The target is interleukin-1 receptor-associated kinase 4 (IRAK4).

Target sequence: GSSGSSGMNKPLTPSTYIRNLNVGILRKLSDFIDPQEGWKKLAVAIKKPSGDDRYNQFHIRRFEALLQTGKSPTCELLFDWGTTNCTVGDLVDLLVQIELFAPATLLLPDAVPQTVKSLPPSGPSSG

Starting antibody Fv, numbered sequentially along each chain: VH: QVQLQESGPGLVKPSQTLSLTCTVSAYSITTQGYWNWIRQHPGKGLEWIGYISPTGSTNYNPSLKSRVTISRDTSKNQFSLKLSSVTAADTAVYYCARLRRFGHAASWGQGTTLTVSS VL: DIQMTQSPSSLSASVGDRVTITCRASQNVGSLLAWYQQKPGKVPKPLIYSASYLQSGVPSRFSGSGSGTDFTLTISSLQPEDVATYFCHQLYSYPNTFGAGTKLELK

Here is the predicted structure of the unmutated complex.
């Protein structure tokens, strides 16, 4: 038999450029990151090489306005950030940092220890 | 493109505190990546000492934890290692390194030799 | 701590030979394993990350394979400049640990 579909179906690596992600992956990321202001946590976490924030409050307000039009702030954020040649590895680092483990694992299966996905019953501490 | 350079005294007397500094250029230490200290003993392999994260969190090798402090000065874009109560067993080449979660785009300094001798 | 066992500790090979170096982890590390090349007096140079992906600028004759506990570094056709010591490094859990190294020499 023939190999599966050619083109953009290759496994993702930490060095894959975000600008090269296909629309299917972007839609899945949006499903994980748009809810509960995940896109905002991500935008705030993105830094320039200088250490300065890449996105200020005016940028964040513009991304937020997309929700009213039914568009995905995550998709627009990733399109813009992707212009810096950032990679899947860069995104996964930030997703783990902001504790969005599901999209991190979607991109790179080894991103998160197995125990994080199967949380034990909550104890008395508020951790 | 990120460049790391170690600096320190080269020679330290037993029981004193080793102090090393890594100066990072072209990339802020508050951005992505973990800022590590790793050493290589004569005739032995490599040993991870610990790291400081972009947010300032630290993690140390349990075998060294009681003697190790890693800190940073973000205004100088530097991170530092202090290792107390050194003995001859601490003689090694010390490397600073930027490591990523998956090992991609790893960058190491040139290393600096530290000798513990009376 | 996860112990990384490399074999062989040393080997000699001729230019053009296929060289295989192995690394075994005492516990499952997924694919979170890197390979480094170190020449005498030099810093370790990253070669392979995540078990099988080449770092930028590394010649295609280098390849890595494996997952879980058993990993292999392969040089498909040995070149004189490949004489070095090779280390594996697990990034799955802290402390991140290294293999003891495999010294590769030219016959």

Every structure and binding outcome here comes from prediction, with no measurement behind it.

The first design carries VH Q32→M in CDR-H1, and the modelled interface improves greatly. The glutamine hydrogen-bonds to the backbone of target D90 and rests against D90 and L94. Methionine gives up that bond, keeps both packing contacts and adds target D93. A flexible nonpolar chain probably suits this helical surface beside L94 better than an amide does. This design becomes the template.

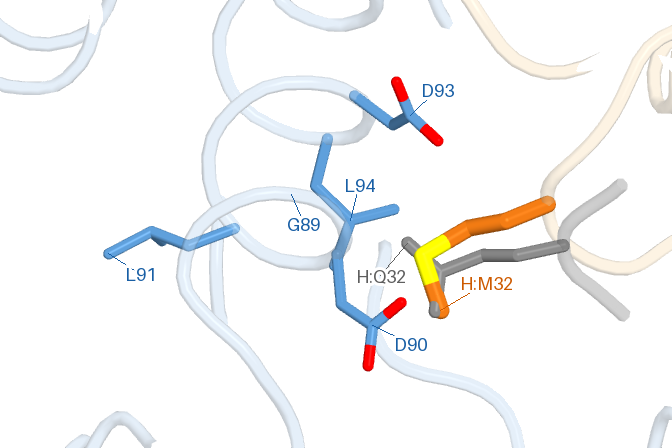
VH Q32→M near target D90, D93 and L94, with the old side chain gray, the new one orange and target residues blue. These views use one predicted model apiece and draw its polar contacts as dashes; some don't hold up in repeat predictions, and the text doesn't count them.

With VH Y51→E in CDR-H2, predicted binding is essentially unchanged. Neither side chain makes a lasting contact with the target, which may be why the new charge matters so little. The template keeps VH Y51.

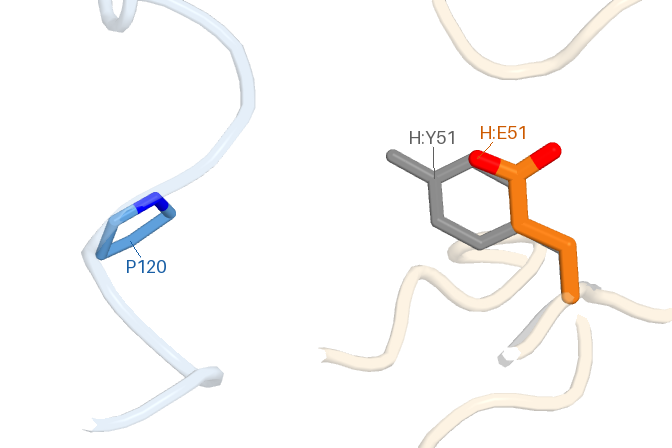
VH Y51→E, shown with target P120.

VH P54→T, also in CDR-H2, outperforms the template in silico. Proline has no stable contact here, whereas threonine hydrogen-bonds to target Q97, supplying a polar partner that the proline ring cannot. VH T31 also shifts from target P49 to pack against K47 and bond to the K48 backbone. The mutation joins the template.

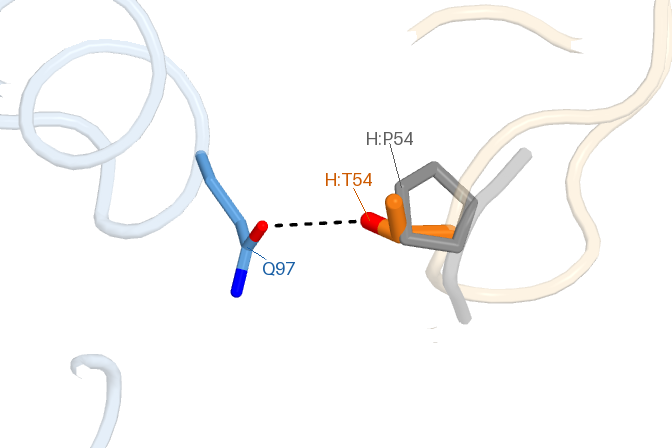
VH P54→T beside target Q97.

Combining VH M32→K and R100→K with VL L32→Y and Y92→H is strongly disfavored by the calculation. In the template, VH M32 lies on the target's D90–L94 stretch and VH R100 forms salt bridges with D90 and D93, while VL L32 and Y92 touch target D110 and Q114. The variant cannot be placed reliably, so the loss cannot be traced to one mutation. None is kept.

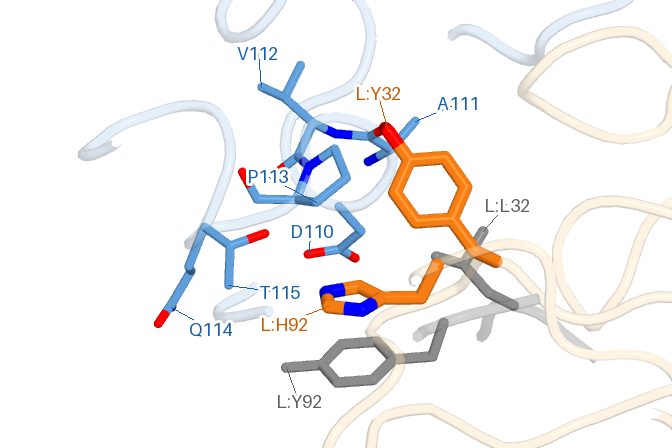
VL L32→Y and Y92→H along target residues D110 to T115.

The next design has VH M32→Q, L99→I, H104→D and A105→G, and its modelled interface deteriorates sharply, leaving no dependable pose. It undoes the favorable methionine and alters VH H104, which packs against target P14. VH L99 and A105 have no stable contacts to lose. The reversion is a plausible contributor, and the template stands.

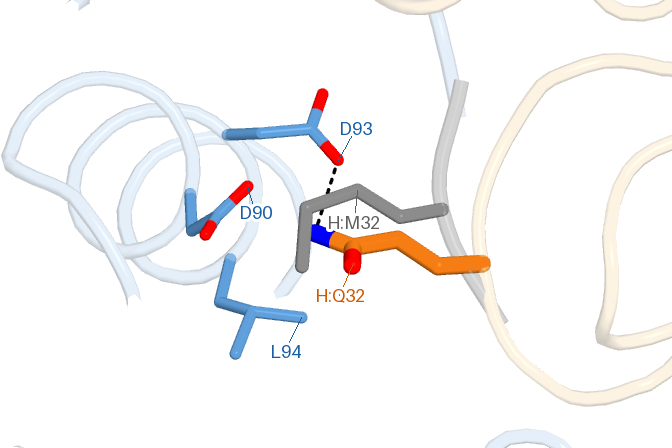
VH M32→Q with target D90, D93 and L94.

When VH H104→D in CDR-H3 is made alone, predicted binding is reduced. Aspartate still touches target P14, and VH R100 gains packing against target D90, so the contacts do not explain the decline. An added negative charge near an acidic surface may be a cost in this setting. The histidine stays.

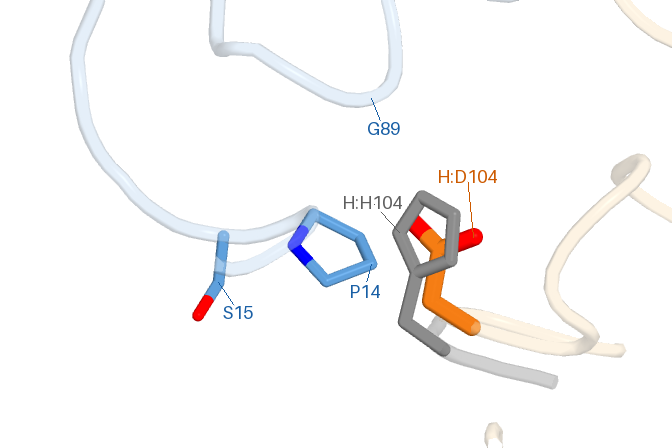
VH H104→D near target P14, S15 and G89.

VL L32→F in CDR-L1, paired with VL Y53→N in CDR-L2, underperforms badly in silico. The original side chains pack against target D110 and T13, respectively. More bulk at the first site or less nonpolar surface at the second could be responsible, but the model gives no trustworthy pose to examine. Both are dropped.

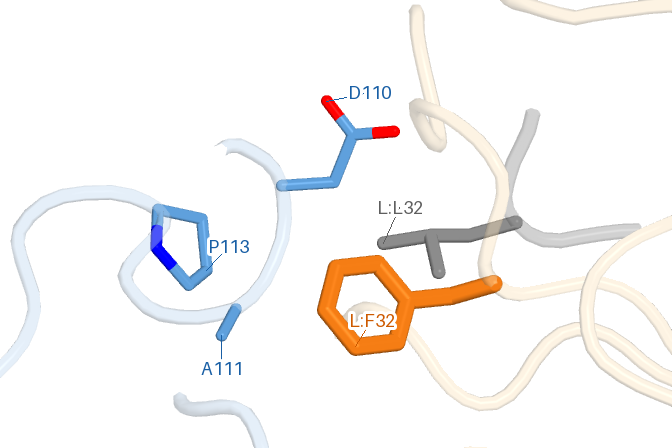
VL L32→F near target D110, A111 and P113.

For VH F102→N in CDR-H3, the modelled interface deteriorates severely. The phenylalanine covers a largely nonpolar patch formed by target P14, V92, L108, D110 and A111. A polar amide is presumably a poor match for that patch, although the variant's placement is too uncertain to show it. The template is retained.

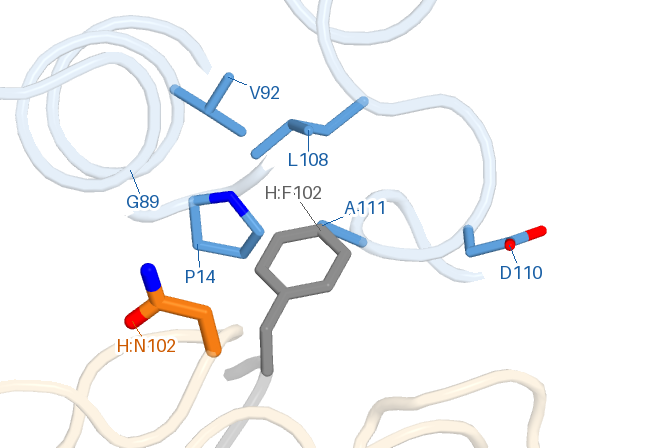
VH F102→N amid target P14, V92, L108, D110 and A111.

VH F102→V, at the same position, is also heavily disfavored by the calculation. Valine keeps target V92 and L108, adds G89 and makes a backbone hydrogen bond to D93, but loses P14, D110 and A111. Nearby, VH H104 leaves target P14 and VH R101 leaves A111, while light-chain contacts shift. This suggests that the branched side chain seats the loop differently, and that being nonpolar is not enough. It is not adopted.

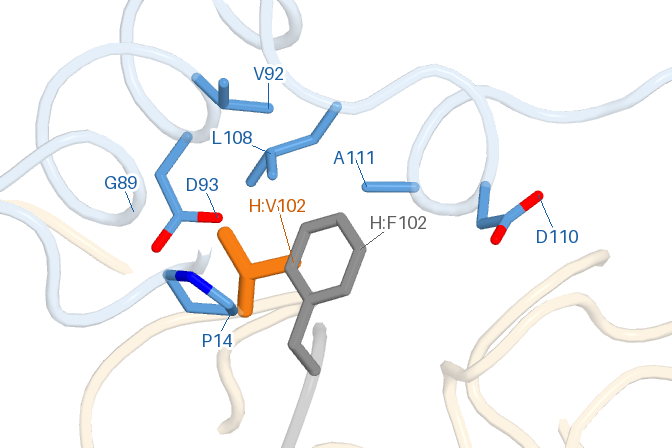
VH F102→V with target P14, G89, V92, D93 and L108.

With VH M32→F, T55→S, S57→T and F102→L together, predicted binding is much reduced and no convincing pose emerges. VH T55 only grazes target Q97, and VH S57 has no regular contact. Suspicion therefore falls on the reshaped nonpolar side chains at VH 32 and 102, though neither is isolated. The template does not change.

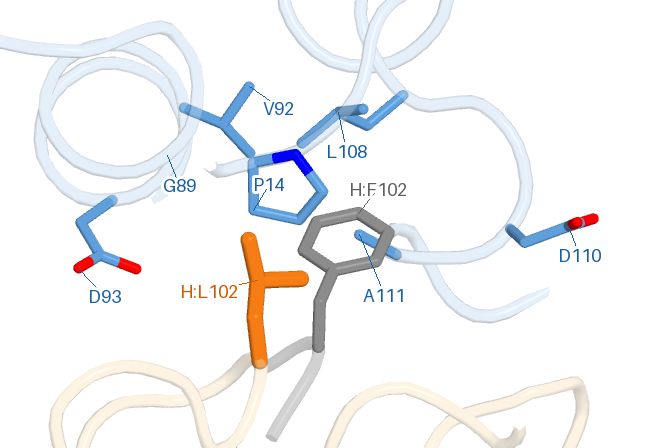
VH F102→L near target P14, V92, L108 and A111.

The single mutation VL Y53→K underperforms by a wide margin in silico. Tyrosine packs against target T13, whereas lysine hardly reaches it. A flexible, charged side chain seems a poor substitute for nonpolar surface against this target loop, and the tyrosine remains.

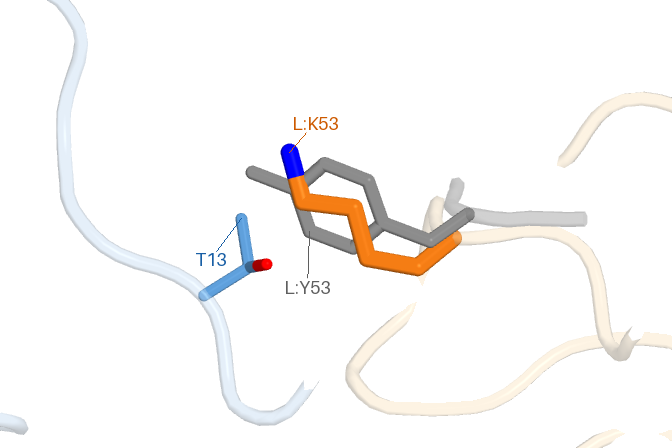
VL Y53→K beside target T13.

A design with VH S28→Q, M32→D and H104→Q plus VL Y92→L is strongly disfavored by the calculation and has no reliable pose. In the template, VH S28 bonds backbone to backbone with target P49 and touches S50, VH H104 meets P14, and VL Y92 meets Q114. Aspartate at VH 32 would face target D90 and D93, so repulsion is one possible cause. All are discarded.

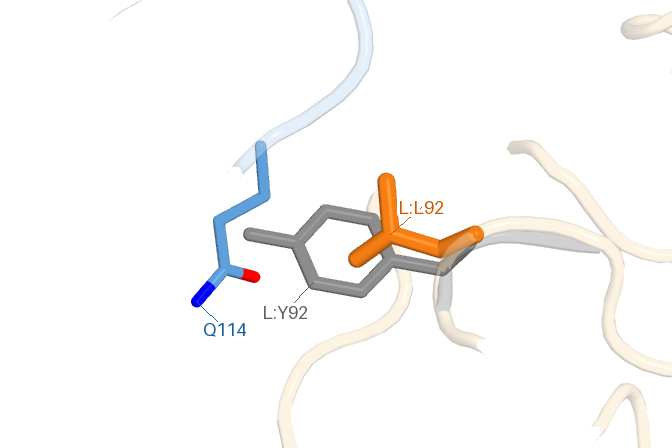
VL Y92→L near target Q114, with the variant laid onto the template's pose.

Next come VH F102→A and A105→K, both in CDR-H3, and predicted binding is improved. Alanine keeps only target P14 from the phenylalanine's patch, while lysine turns a position without stable contacts into a salt bridge with target D90. VH R100 and R101 gain packing against target D93, and R101 bonds to it through its backbone, as VH M32 loses touch with it. A small residue may let the loop settle against the acidic helix, or the salt bridge may offset lost packing. The two are not separated, and they enter the template together.

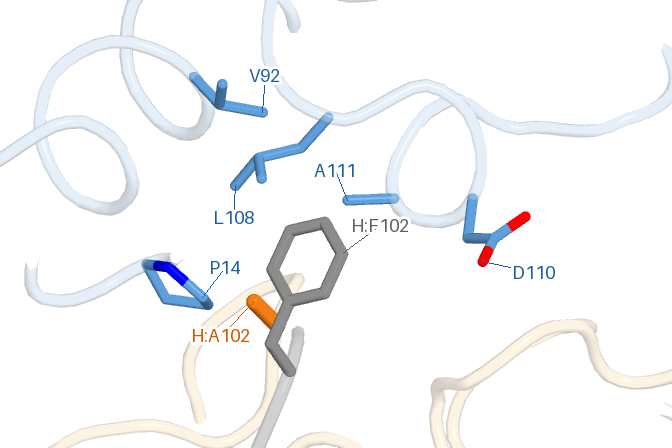
VH F102→A with target P14, V92, L108, D110 and A111.

After VH M32→Q, T54→P and R101→I with VL S31→K, the modelled interface deteriorates markedly. Glutamine hydrogen-bonds to target D90, but proline loses the bond to Q97. Isoleucine packs against target V92, D93, V96 and P113, yet lacks the arginine's bond to the A111 backbone. Lysine touches target D110 without the serine's hydrogen bonds, and VH T31 loses target K47 and K48. The lost bonds may outweigh the new contacts, and the design is set aside.

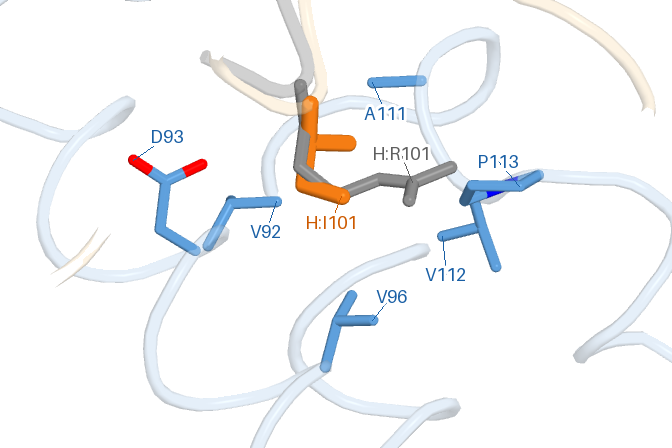
VH R101→I near target V92, D93, V96, A111 and P113.

On its own, VL S31→K in CDR-L1 leaves predicted binding greatly reduced. Serine bonds to target D110 through both backbone and side chain. Lysine keeps only the backbone bond and forms no salt bridge despite its opposite charge. The missing hydroxyl bond probably matters in this template, which keeps its serine.

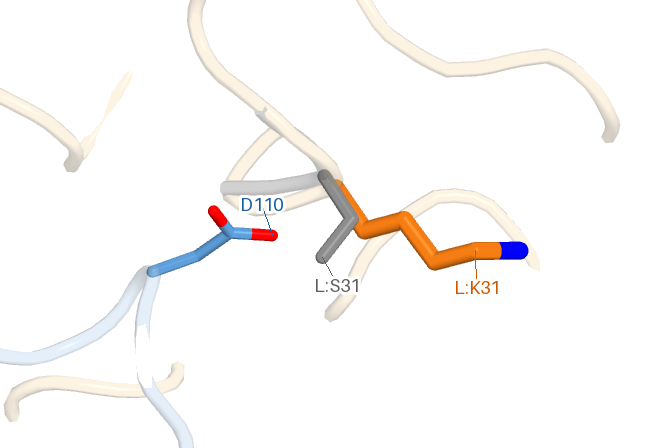
VL S31→K beside target D110.

VH T54→S and R100→Q, combined with VL L32→F and Y53→E, underperform severely in silico, without a credible pose. Glutamine cannot form the arginine's salt bridges with target D90 and D93. The other mutations alter contacts with target Q97, D110, A111 and T13, so blame cannot be assigned. None is carried forward.

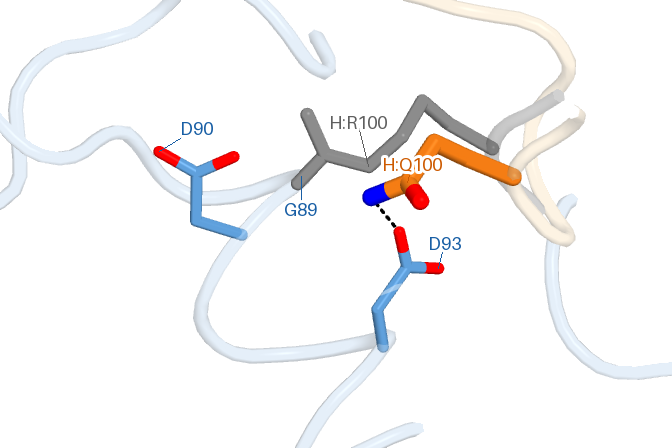
VH R100→Q near target G89, D90 and D93.

With VH Y34→F and H104→D plus VL S31→K and Y53→L, the modelled interface improves. In CDR-H1, tyrosine only brushes target D93 and V96, whereas phenylalanine packs against D93 and Q97. The VH G33 backbone now bonds to both of those, and VH M32 regains D93. Leucine preserves the contact with target T13, aspartate keeps P14 but loses G89, and lysine holds only the backbone bond to D110. A few contacts with target K48, S50 and Q97 are lost. VH H104→D and VL S31→K are each disfavored alone, so closer seating of CDR-H1 may compensate for them, though no design isolates the cause. All four mutations are kept.

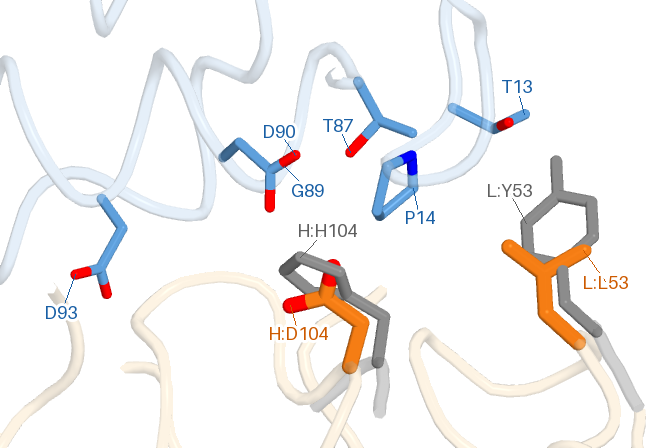
VH H104→D and VL Y53→L with target T13, P14, T87, G89, D90 and D93.

This last design is the best overall, with a confidently modelled interface and predicted binding far better than at the start.

Final sequence: VH: QVQLQESGPGLVKPSQTLSLTCTVSAYSITTMGFWNWIRQHPGKGLEWIGYISTTGSTNYNPSLKSRVTISRDTSKNQFSLKLSSVTAADTAVYYCARLRRAGDKASWGQGTTLTVSS VL: DIQMTQSPSSLSASVGDRVTITCRASQNVGKLLAWYQQKPGKVPKPLIYSASLLQSGVPSRFSGSGSGTDFTLTISSLQPEDVATYFCHQLYSYPNTFGAGTKLELK

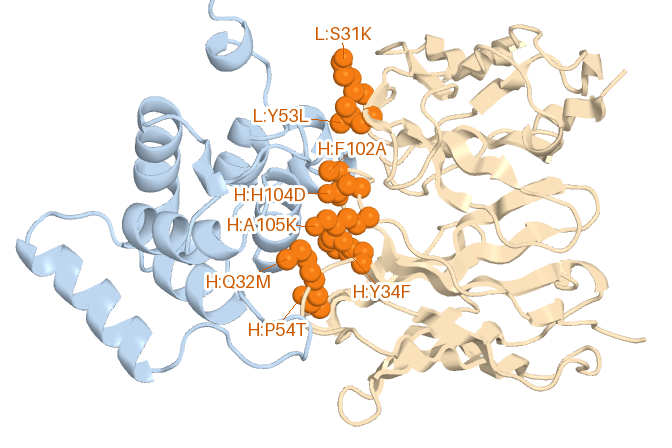
The whole final complex, with the target pale blue, the binder pale orange and side chains that differ from the start as orange spheres.

The predictions favor a binder centered on the target helix bearing D90, D93, L94 and Q97. They favor flexible, nonpolar methionine at VH 32, a hydrogen-bonding threonine at VH 54, and positive charge from VH R100 and K105 toward target D90. In the best model, VH F34 packs against this helix and VH R101 reaches target A111 and P113. Around that core, CDR-H1 holds the target's K47–G51 loop, VL L32 and Y92 cover D110 and Q114, and tyrosine or leucine at VL 53 meets T13.

The calculation argues against asparagine or valine at VH 102, where phenylalanine is accommodated, as is alanine alongside VH K105. It also disfavors lysine at VL 53, and every design that replaces VH M32, R100 or VL L32, though those always carry other mutations. VH D104 and VL K31 are best avoided as lone changes, since they appear in a favored design only together with VH F34 and VL L53.